# A minibinder for maleate isomerase

The starting design is a 69-residue minibinder that rests two helices and the loop between them against a mostly helical patch of maleate isomerase from Actinomycetes.

Target: MRTLRIGLLYPTRDCGEDDFLAFARLLDPEITVRFAYTEWGESVNRLPELDARGKLDALREVGEPGRLTAAAGQLAGFEPQVVSWACTSCSFLWGLDGARHQATVLSELLGIPASSTSLAFAAAARALGVTRIGLGSVYGTEVTAAFVDFLAAAGVSTVHHVAMDASSDRELATWDRARLLDLVADGDAADAEAVLVPETALHTADLIDEFETLAGKPVLTATQVTLWHALRLLGRTPRGAGTGTLFSAG

Starting binder: MSAEELLFSPEFLEVVENPEFAEEHPLVARIARGVLAAAREAEEKGKPPGMSREGARELVREVLRRARR

Predicted complex (target, then binder):
């Protein structure tokens, strides 16, 4: 029995790793996930104190190709078959071409296919054949606008969104079920074909069926799409109950 | 030792820059060389190498382990 090895570059220790592992446990055949961590710039410690532009610059800095290259060195002994930059904002803030460049840097370094959470959202929308979505964003207005623009560049129109002023990934990692259901509901709209919920710190792995029941349509989460796209790049179709419409569509 | 001290250590550099190591361990050598290039670029800009101390230790350990075989 072959075990698929997925490497994930991740920006914040002890935030969403358990959600990725919980999602992976839903899948058969088994997959193995290994995390490699990027270094944050000094600006990240001052995010609450920064104005809107400063926050954007700090988040972009985390996704600099050199930082991704350095983090990927942690995977040398794991020998992953695919790698993903498991960050939404630190990918989409680079735009569609920048996100593709981030993936190219990783694939050329490691000699394997590469993706990111933002590229995975775009690929998932294409796989479902959806072009109009509702967005349940925990990011502030400017960061949310950047994701809307990223999706539009990929041919996905955001017909409705909410934005928030969430303070940190660690706080977001503590959100309970009720809060997450509210986020999905707030992001939904009658003319949306799917609801997207970015941010890998959110613990969504065991809630996807409930989200889809609430919305009456596909709901795409950051953890879900990240693992889905990595597996798709390997040409593999692990399955599992509770993984949402995306995994059934193939 | 800091990530910078580990990555620029003579022991690590001697192995990573050895063509015979790259011939025997092409993937690990490519990864290590890519990390070094990124670290040198960061140093030129007056910035840290973009890798944690623990991450640098693991890479150096893996490279040196393979070189001893």
């Amino acid at each position: 029995m072959r075990t698929l090895r997925i490497g994930l570059l991740y920006p914040t220790r002890d935030c969403g790793e358990d959600d990725f592992l919980a999602f992976a446990r839903l899948l058969d055949p088994e997959i193995t996930v290994r995390f490699a961590y990027t270094e944050w710039g000094e600006s990240v410690n001052r995010l609450p104190e920064l104005d809107a532009r400063g926050k954007l610059d700090a988040l972009r800095e985390v996704g600099e190709p050199g930082r991704l290259t350095a983090a990927a060195g942690q995977l040398a002994g794991f020998e992953p078959q695919v790698v993903s930059w498991a960050c939404t904002s630190c990918s989409f803030l680079w735009g569609l071409d920048g996100a593709r460049h981030q993936a190219t840097v990783l694939s050329e370094l490691l000699g394997i296919p590469a993706s990111s959470t933002s590229l995975a959202f775009a690929a998932a929308a294409r796989a479902l054949g959806v072009t109009r979505i509702g967005l349940g964003s925990v990011y502030g207005t400017e960061v949310t606008a950047a994701f809307v623009d990223f999706l539009a560049a990929a041919g996905v129109s955001t017909v409705h969104h909410v934005a928030m002023d969430a303070s940190s990934d660690r706080e977001l990692a503590t959100w309970d079920r009720a809060r997450l259901l509210d986020l999905v509901a707030d992001g939904d709209a009658a003319d949306a074909e799917a609801v997207l919920v970015p941010e890998t710190a959110l613990h969504t792995a065991d809630l996807i069926d409930e989200f889809e029941t609430l919305a009456g349509k596909p709901v795409l989460t950051a953890t879900q799409v990240t693992l889905w796209h990595a597996l798709r790049l390997l040409g593999r179709t692990p399955r599992g109950a509770g993984t949402g419409t995306l995994f059934s569509a193939g | 030792m800091s990530a910078e001290e580990l990555l620029f250590s003579p022991e690590f550099l001697e192995v990573v820059e050895n063509p015979e190591f790259a011939e025997e361990h092409p993937l690990v050598a490519r990864i290590a060389r890519g990390v070094l290039a990124a670290a040198r670029e960061a140093e030129e800009k007056g910035k840290p190498p973009g890798m944690s101390r623990e991450g640098a230790r693991e890479l150096v350990r893996e490279v040196l382990r393979r070189a001893r075989r």

From the binder's fourth helix, L27, I31 and A38 lie along target L110, A76, T69 and G66, while R30 hydrogen-bonds to the target's backbone. Binder M51 and S52 make contact from the loop, and E62 and R66 from the fifth helix. Every structure and binding effect described here comes from computation, not experiment.

## L to R at position 27, K to R at 45, K to E at 47

Binder L27 rests on target L110, K45 has no stable contact, and K47 grazes target E61. How well does the binder bind after these substitutions?

Far better, by prediction, and this mutant becomes the current lead. R27 hydrogen-bonds to the backbone of target A76 and forms a salt bridge with target E79, while R45 and E47 make no lasting contact. The new charge pair plausibly helps, but no single substitution can take the credit.

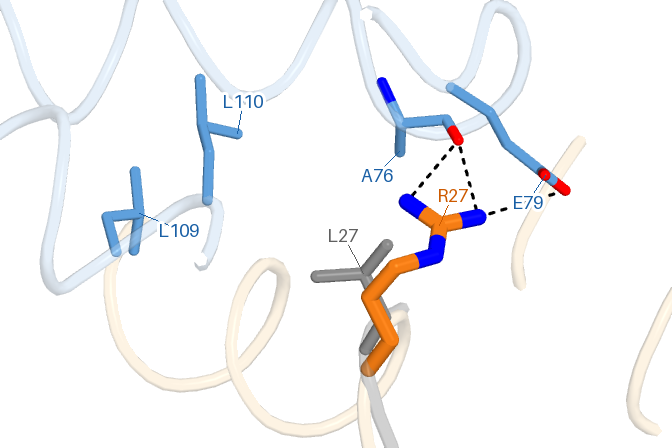
L to R at position 27, with the old side chain gray, the new one orange, and target A76, E79, L109 and L110 blue. The close-ups each come from a single predicted structure, whose polar contacts are dashed; the description keeps to bonds found in a majority of the models.

## V to A at position 15

Binder V15, in the second helix, has no regular target partner. Is alanine beneficial, detrimental or neutral?

Detrimental, in the model. A15 makes no contact either, but binder R27 trades its salt bridge for a hydrogen bond to the backbone of target L110. The effect may be indirect, through the binder's own packing.

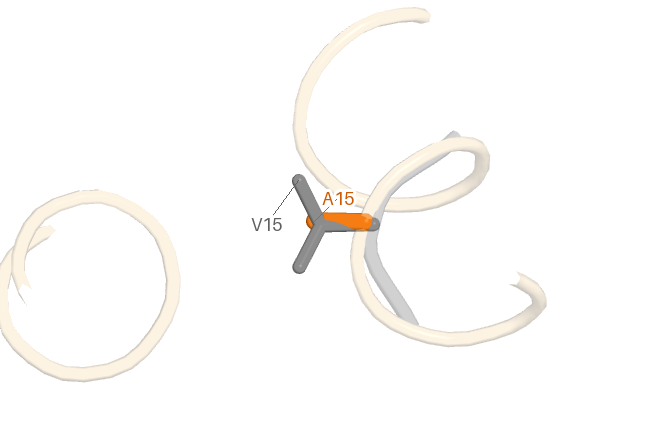
V to A at position 15, with no target residue near enough to draw.

## R to K at positions 27 and 30, A to M at 38

Binder R27 engages target A76 and E79, R30 bonds to the backbone of target L109, and A38 sits on target G66 and T69. Is binding increased, decreased or unchanged?

Predicted binding is greatly decreased. K27 has no steady partner, K30 bonds to the backbone of target E108, and M38 meets target G66 and A70. Lost contacts at 27 or added bulk at 38 could each contribute.

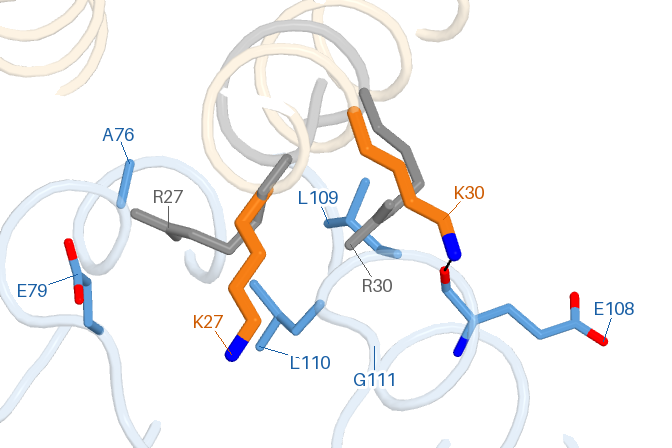
R to K at positions 27 and 30, near target A76, E79, E108 and L109.

## G to S at position 55

Binder G55, in the fifth helix, just brushes target Q74. Would the serine mutant bind better or worse than the current lead?

Far worse, the model says. S55 hydrogen-bonds to Q74, but binder R27 loses its salt bridge and R30 its backbone bond. Making room for a side chain may shift the binder off these anchors.

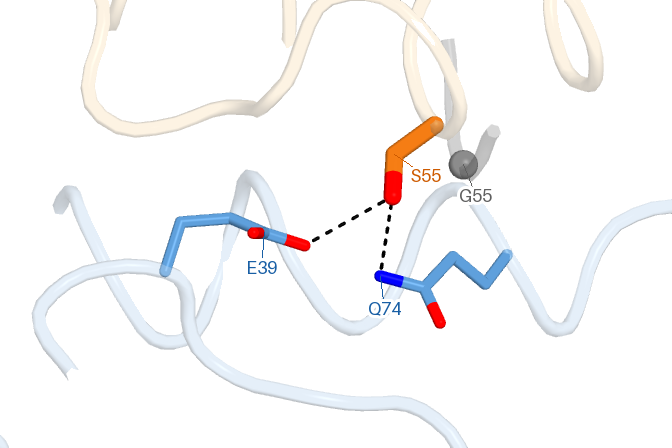
G to S at position 55, beside target E39 and Q74.

## R to Q at position 27, R to N at 30, M to K at 51

The two binder arginines hold target A76, E79 and L109, and M51 covers target A70 and G73. Are these substitutions likely to hurt?

Yes, they are predicted to weaken binding. Q27 and N30 still hydrogen-bond to the target's backbone, but the salt bridge from 27 is gone and K51 only skims target E42. Losing a charge pair and a nonpolar contact may both matter.

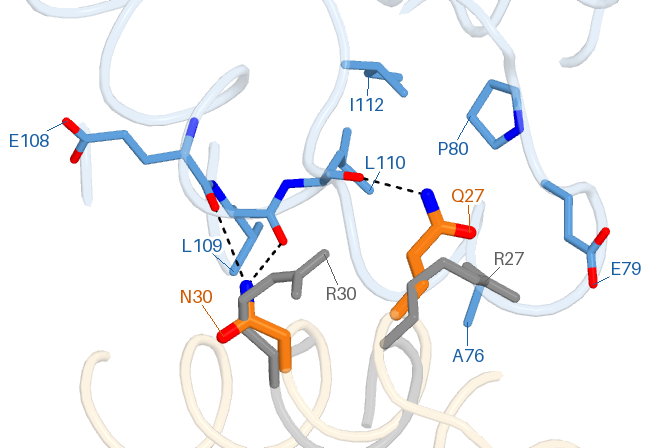
R to Q at position 27 and R to N at 30, near target E79, E108, L109 and L110.

## R to E at position 65

Binder R65, in the fifth helix, makes no consistent target contact. Would reversing its charge raise or lower binding?

Neither: computed binding stays about level, and the current lead is kept. E65 also finds no partner. Binder R27 exchanges its salt bridge for a backbone bond to target L110, so that exchange alone need not be costly.

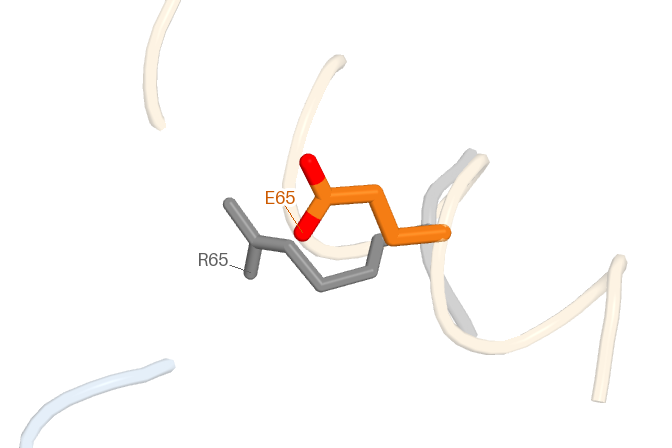
R to E at position 65, with no target residue in drawing range.

## P to G at position 48

Binder P48 lies in the loop after the fourth helix, without a stable target contact. How well does the glycine mutant bind?

Probably better, by prediction, and it becomes the current lead. G48 makes no contact itself, but binder I31 now reaches target G73, and binder V35 target T69. A more flexible loop may let the helix settle closer.

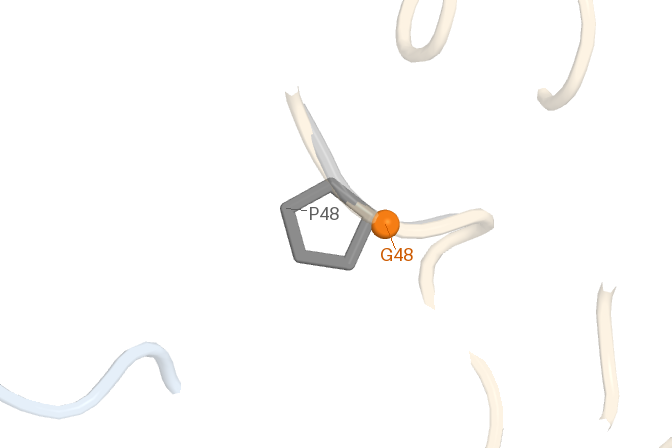
P to G at position 48, too far from the target for any of its residues to appear.

## G to H at position 55

Binder G55 still only grazes target Q74. Is histidine beneficial, detrimental or neutral?

Strongly detrimental, as computed. H55 hydrogen-bonds to Q74, while binder I31, V35 and A38 each lose a contact. As with serine, a local bond seems to come at the expense of the wider fit.

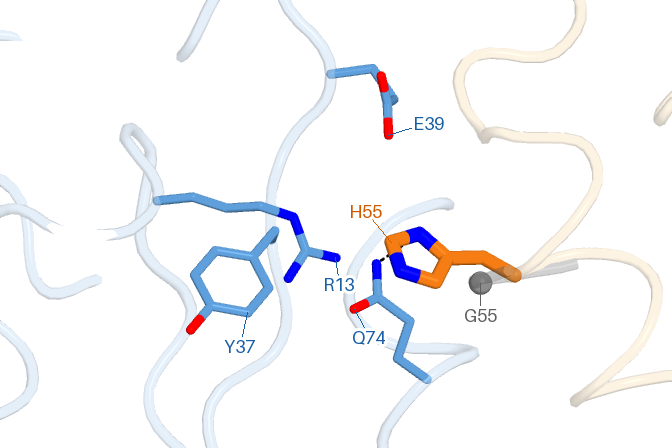
G to H at position 55, among target R13, Y37, E39 and Q74.

## G to S at position 34

Binder G34, in the fourth helix, lightly touches target T69 and L109. With serine, is binding increased, decreased or unchanged?

Sharply decreased, in the model. S34 adds no contact, binder A38 loses target G66 and T69, and binder I31 loses target G73. Glycine probably permits a close approach that even serine obstructs.

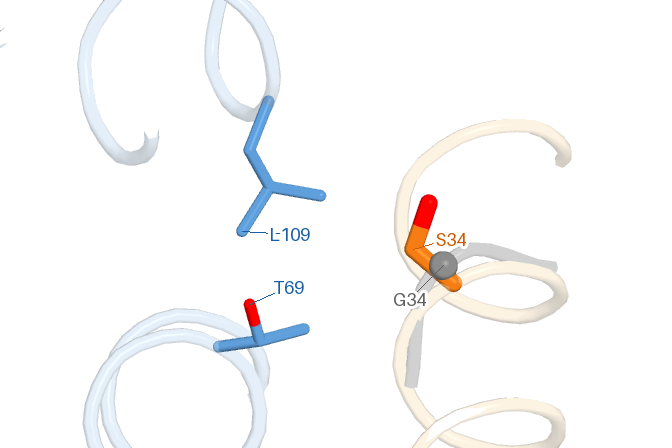
G to S at position 34, facing target T69 and L109.

## R to W at position 27

In the current lead, R27 lies against target E79. Would the tryptophan mutant bind better or worse?

It is predicted to bind far worse, although W27 touches target A76 and E79 and bonds to the backbone of target L110. The contacts do not explain this; a positive charge may simply suit the acidic E79 better.

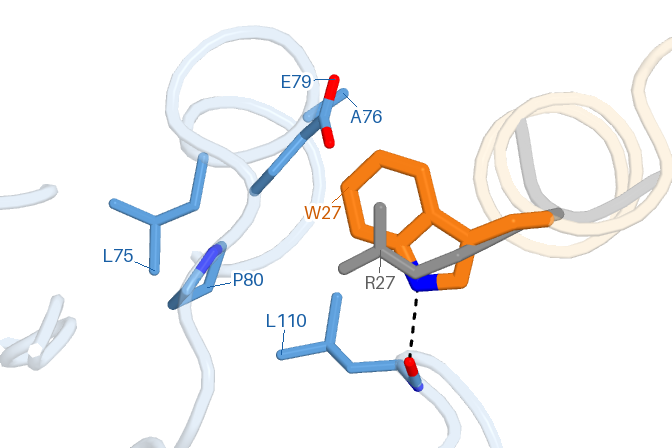
R to W at position 27, near target A76, E79 and L110.

## R to V at position 30, M to L at 51, E to R at 62

Binder R30 bonds to the backbone of target E108 and L109, M51 rests on target A70 and Q74, and E62 on target A76 and G77. Is this combination likely to hurt?

Yes, predicted binding suffers badly. The model finds no reliable placement for the mutant, so there are no new contacts to read. Valine's side chain cannot hydrogen-bond, but the other substitutions may share the blame.

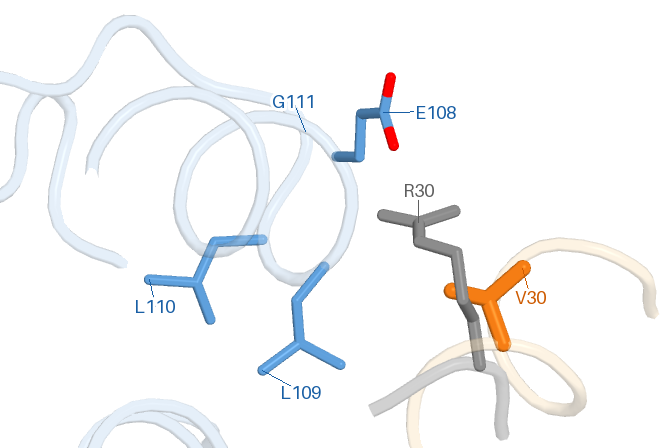
R to V at position 30, with the mutant overlaid on the earlier pose near target E108, L109 and L110.

## R to K at position 30

Binder R30 donates hydrogen bonds to the backbone of target E108 and L109. Would lysine alone raise or lower binding?

Neither; expected binding is about the same, and the current lead keeps arginine. K30 retains the bond to E108, suggesting that a long, positive donor suffices. The earlier mutant containing K30 therefore probably suffers from its substitutions at 27 or 38.

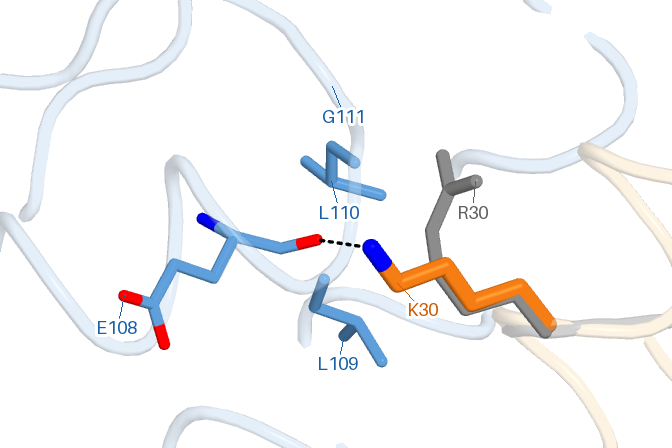
R to K at position 30, beside target E108, L109, L110 and G111.

## A to L at position 38

Binder A38 nestles against target G66 and T69. How well does the binder bind with leucine there?

Much less well, by prediction. L38 keeps only T69, binder V35 loses target T69, and binder E62 loses target A76. The spot seems too tight for a large side chain, consistent with the earlier mutant carrying M38.

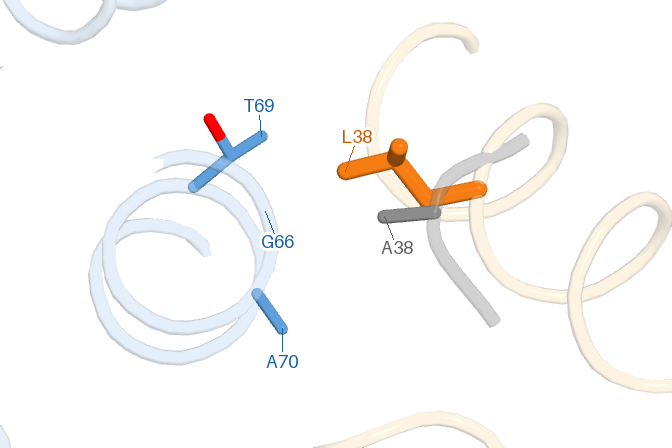
A to L at position 38, against target G66, T69 and A70.

## R to F at position 30

Binder R30 reaches the backbone of target E108 and L109, near the end of a helix. Is phenylalanine beneficial, detrimental or neutral?

Highly detrimental in the model, which cannot settle on a bound arrangement. Unlike arginine or lysine, the ring offers backbone oxygens no hydrogen bond, a likely cause.

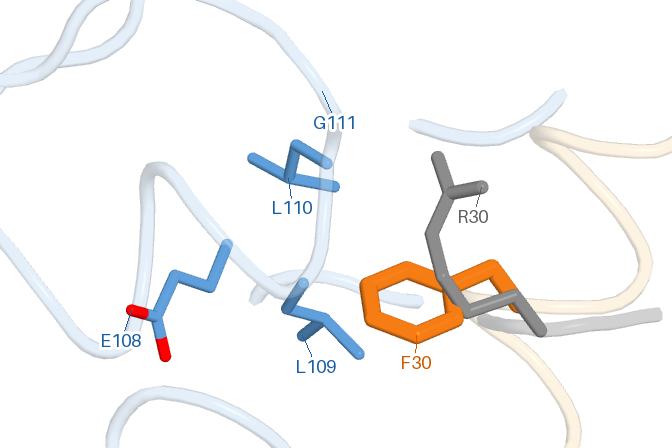
R to F at position 30, with target E108, L109, L110 and G111.

## I to N at position 31

Binder I31 fits among target G73, A76, L109 and L110. Is asparagine likely to hurt the interaction?

Yes, a large loss is predicted, and the binder's placement becomes uncertain. A polar amide is presumably a poor match for this nonpolar patch.

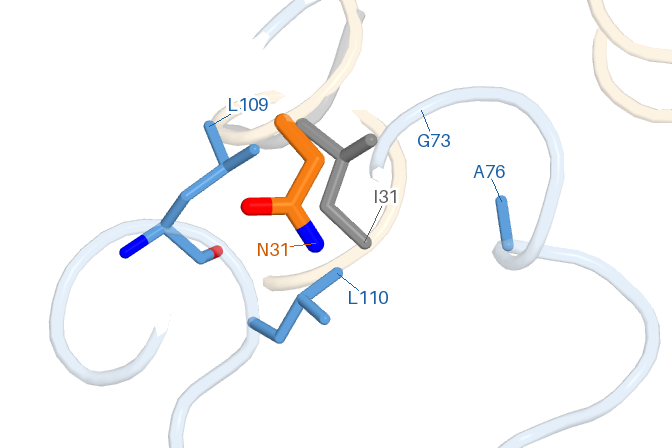
I to N at position 31, with the mutant overlaid on the earlier pose among target G73, A76, L109 and L110.

## G to L at position 34

Binder G34 sits just within reach of target T69 and L109. Would the leucine mutant bind better or worse than the current lead?

Far worse, as modelled, with no dependable bound structure. Together with the serine result, this suggests there is no room for a side chain.

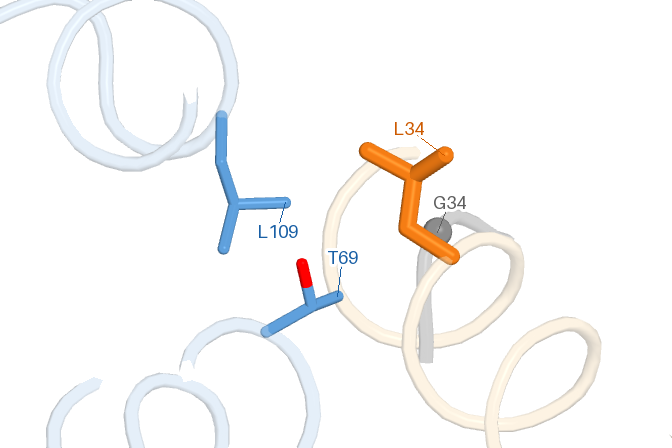
G to L at position 34, opposite target T69 and L109.

## A to M at position 42

Binder A42, late in the fourth helix, has no lasting target contact. Would methionine raise or lower binding?

Raise it, the model predicts, and this mutant becomes the current lead. M42 lies on target G66 and R67. Binder R45 and E47 gain salt bridges to target E64 and R67 respectively, and binder V35 reaches target A70, though binder I31 loses target G73. The long, flexible side chain probably fills a gap and extends the interface.

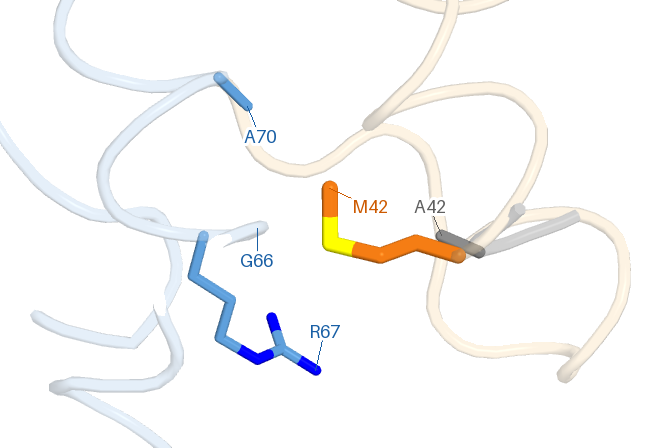
A to M at position 42, beside target G66, R67 and A70.

## The final design and what the target wants

The best design is this last lead, predicted to bind far better than the start, with a confidently modelled interface. It carries L to R at position 27, A to M at 42, K to R at 45, K to E at 47 and P to G at 48.

Final binder: MSAEELLFSPEFLEVVENPEFAEEHPRVARIARGVLAAAREMEERGEGPGMSREGARELVREVLRRARR

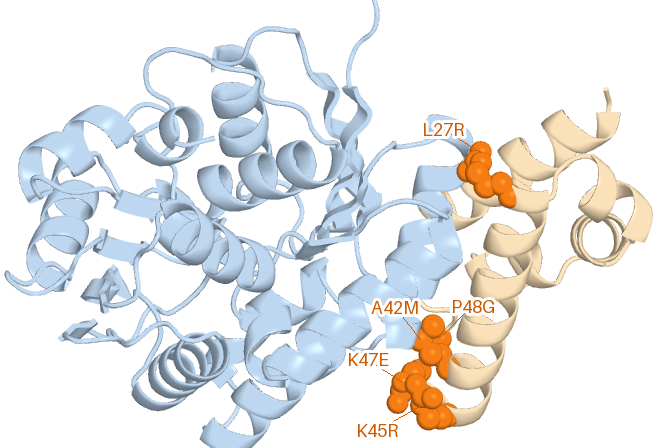
The final complex, with the target pale blue, the binder pale orange and the side chains that differ from the start as orange spheres.

The predictions favor a fourth helix that lies close against the target. At one end, they prefer arginine at binder position 27, near target E79, and arginine or lysine at 30 to bond to the target's backbone. The middle suits nonpolar I31, glycine at 34 and a small A38. At the other end, they favor methionine at 42, with binder R45 and E47 pairing with target E64 and R67, and glycine at 48 in the loop. Binder M51, L59 and E62 cover the target helix from A70 to G77, and binder R66 pairs with target E79, though none of these four is tested alone.

The predictions argue against larger side chains at binder positions 34, 38 and 55, asparagine at 31, aromatic rings at 27 or 30, and trimming V15 to alanine. On this surface, a new hydrogen bond is not expected to pay if making room for it disturbs the surrounding fit.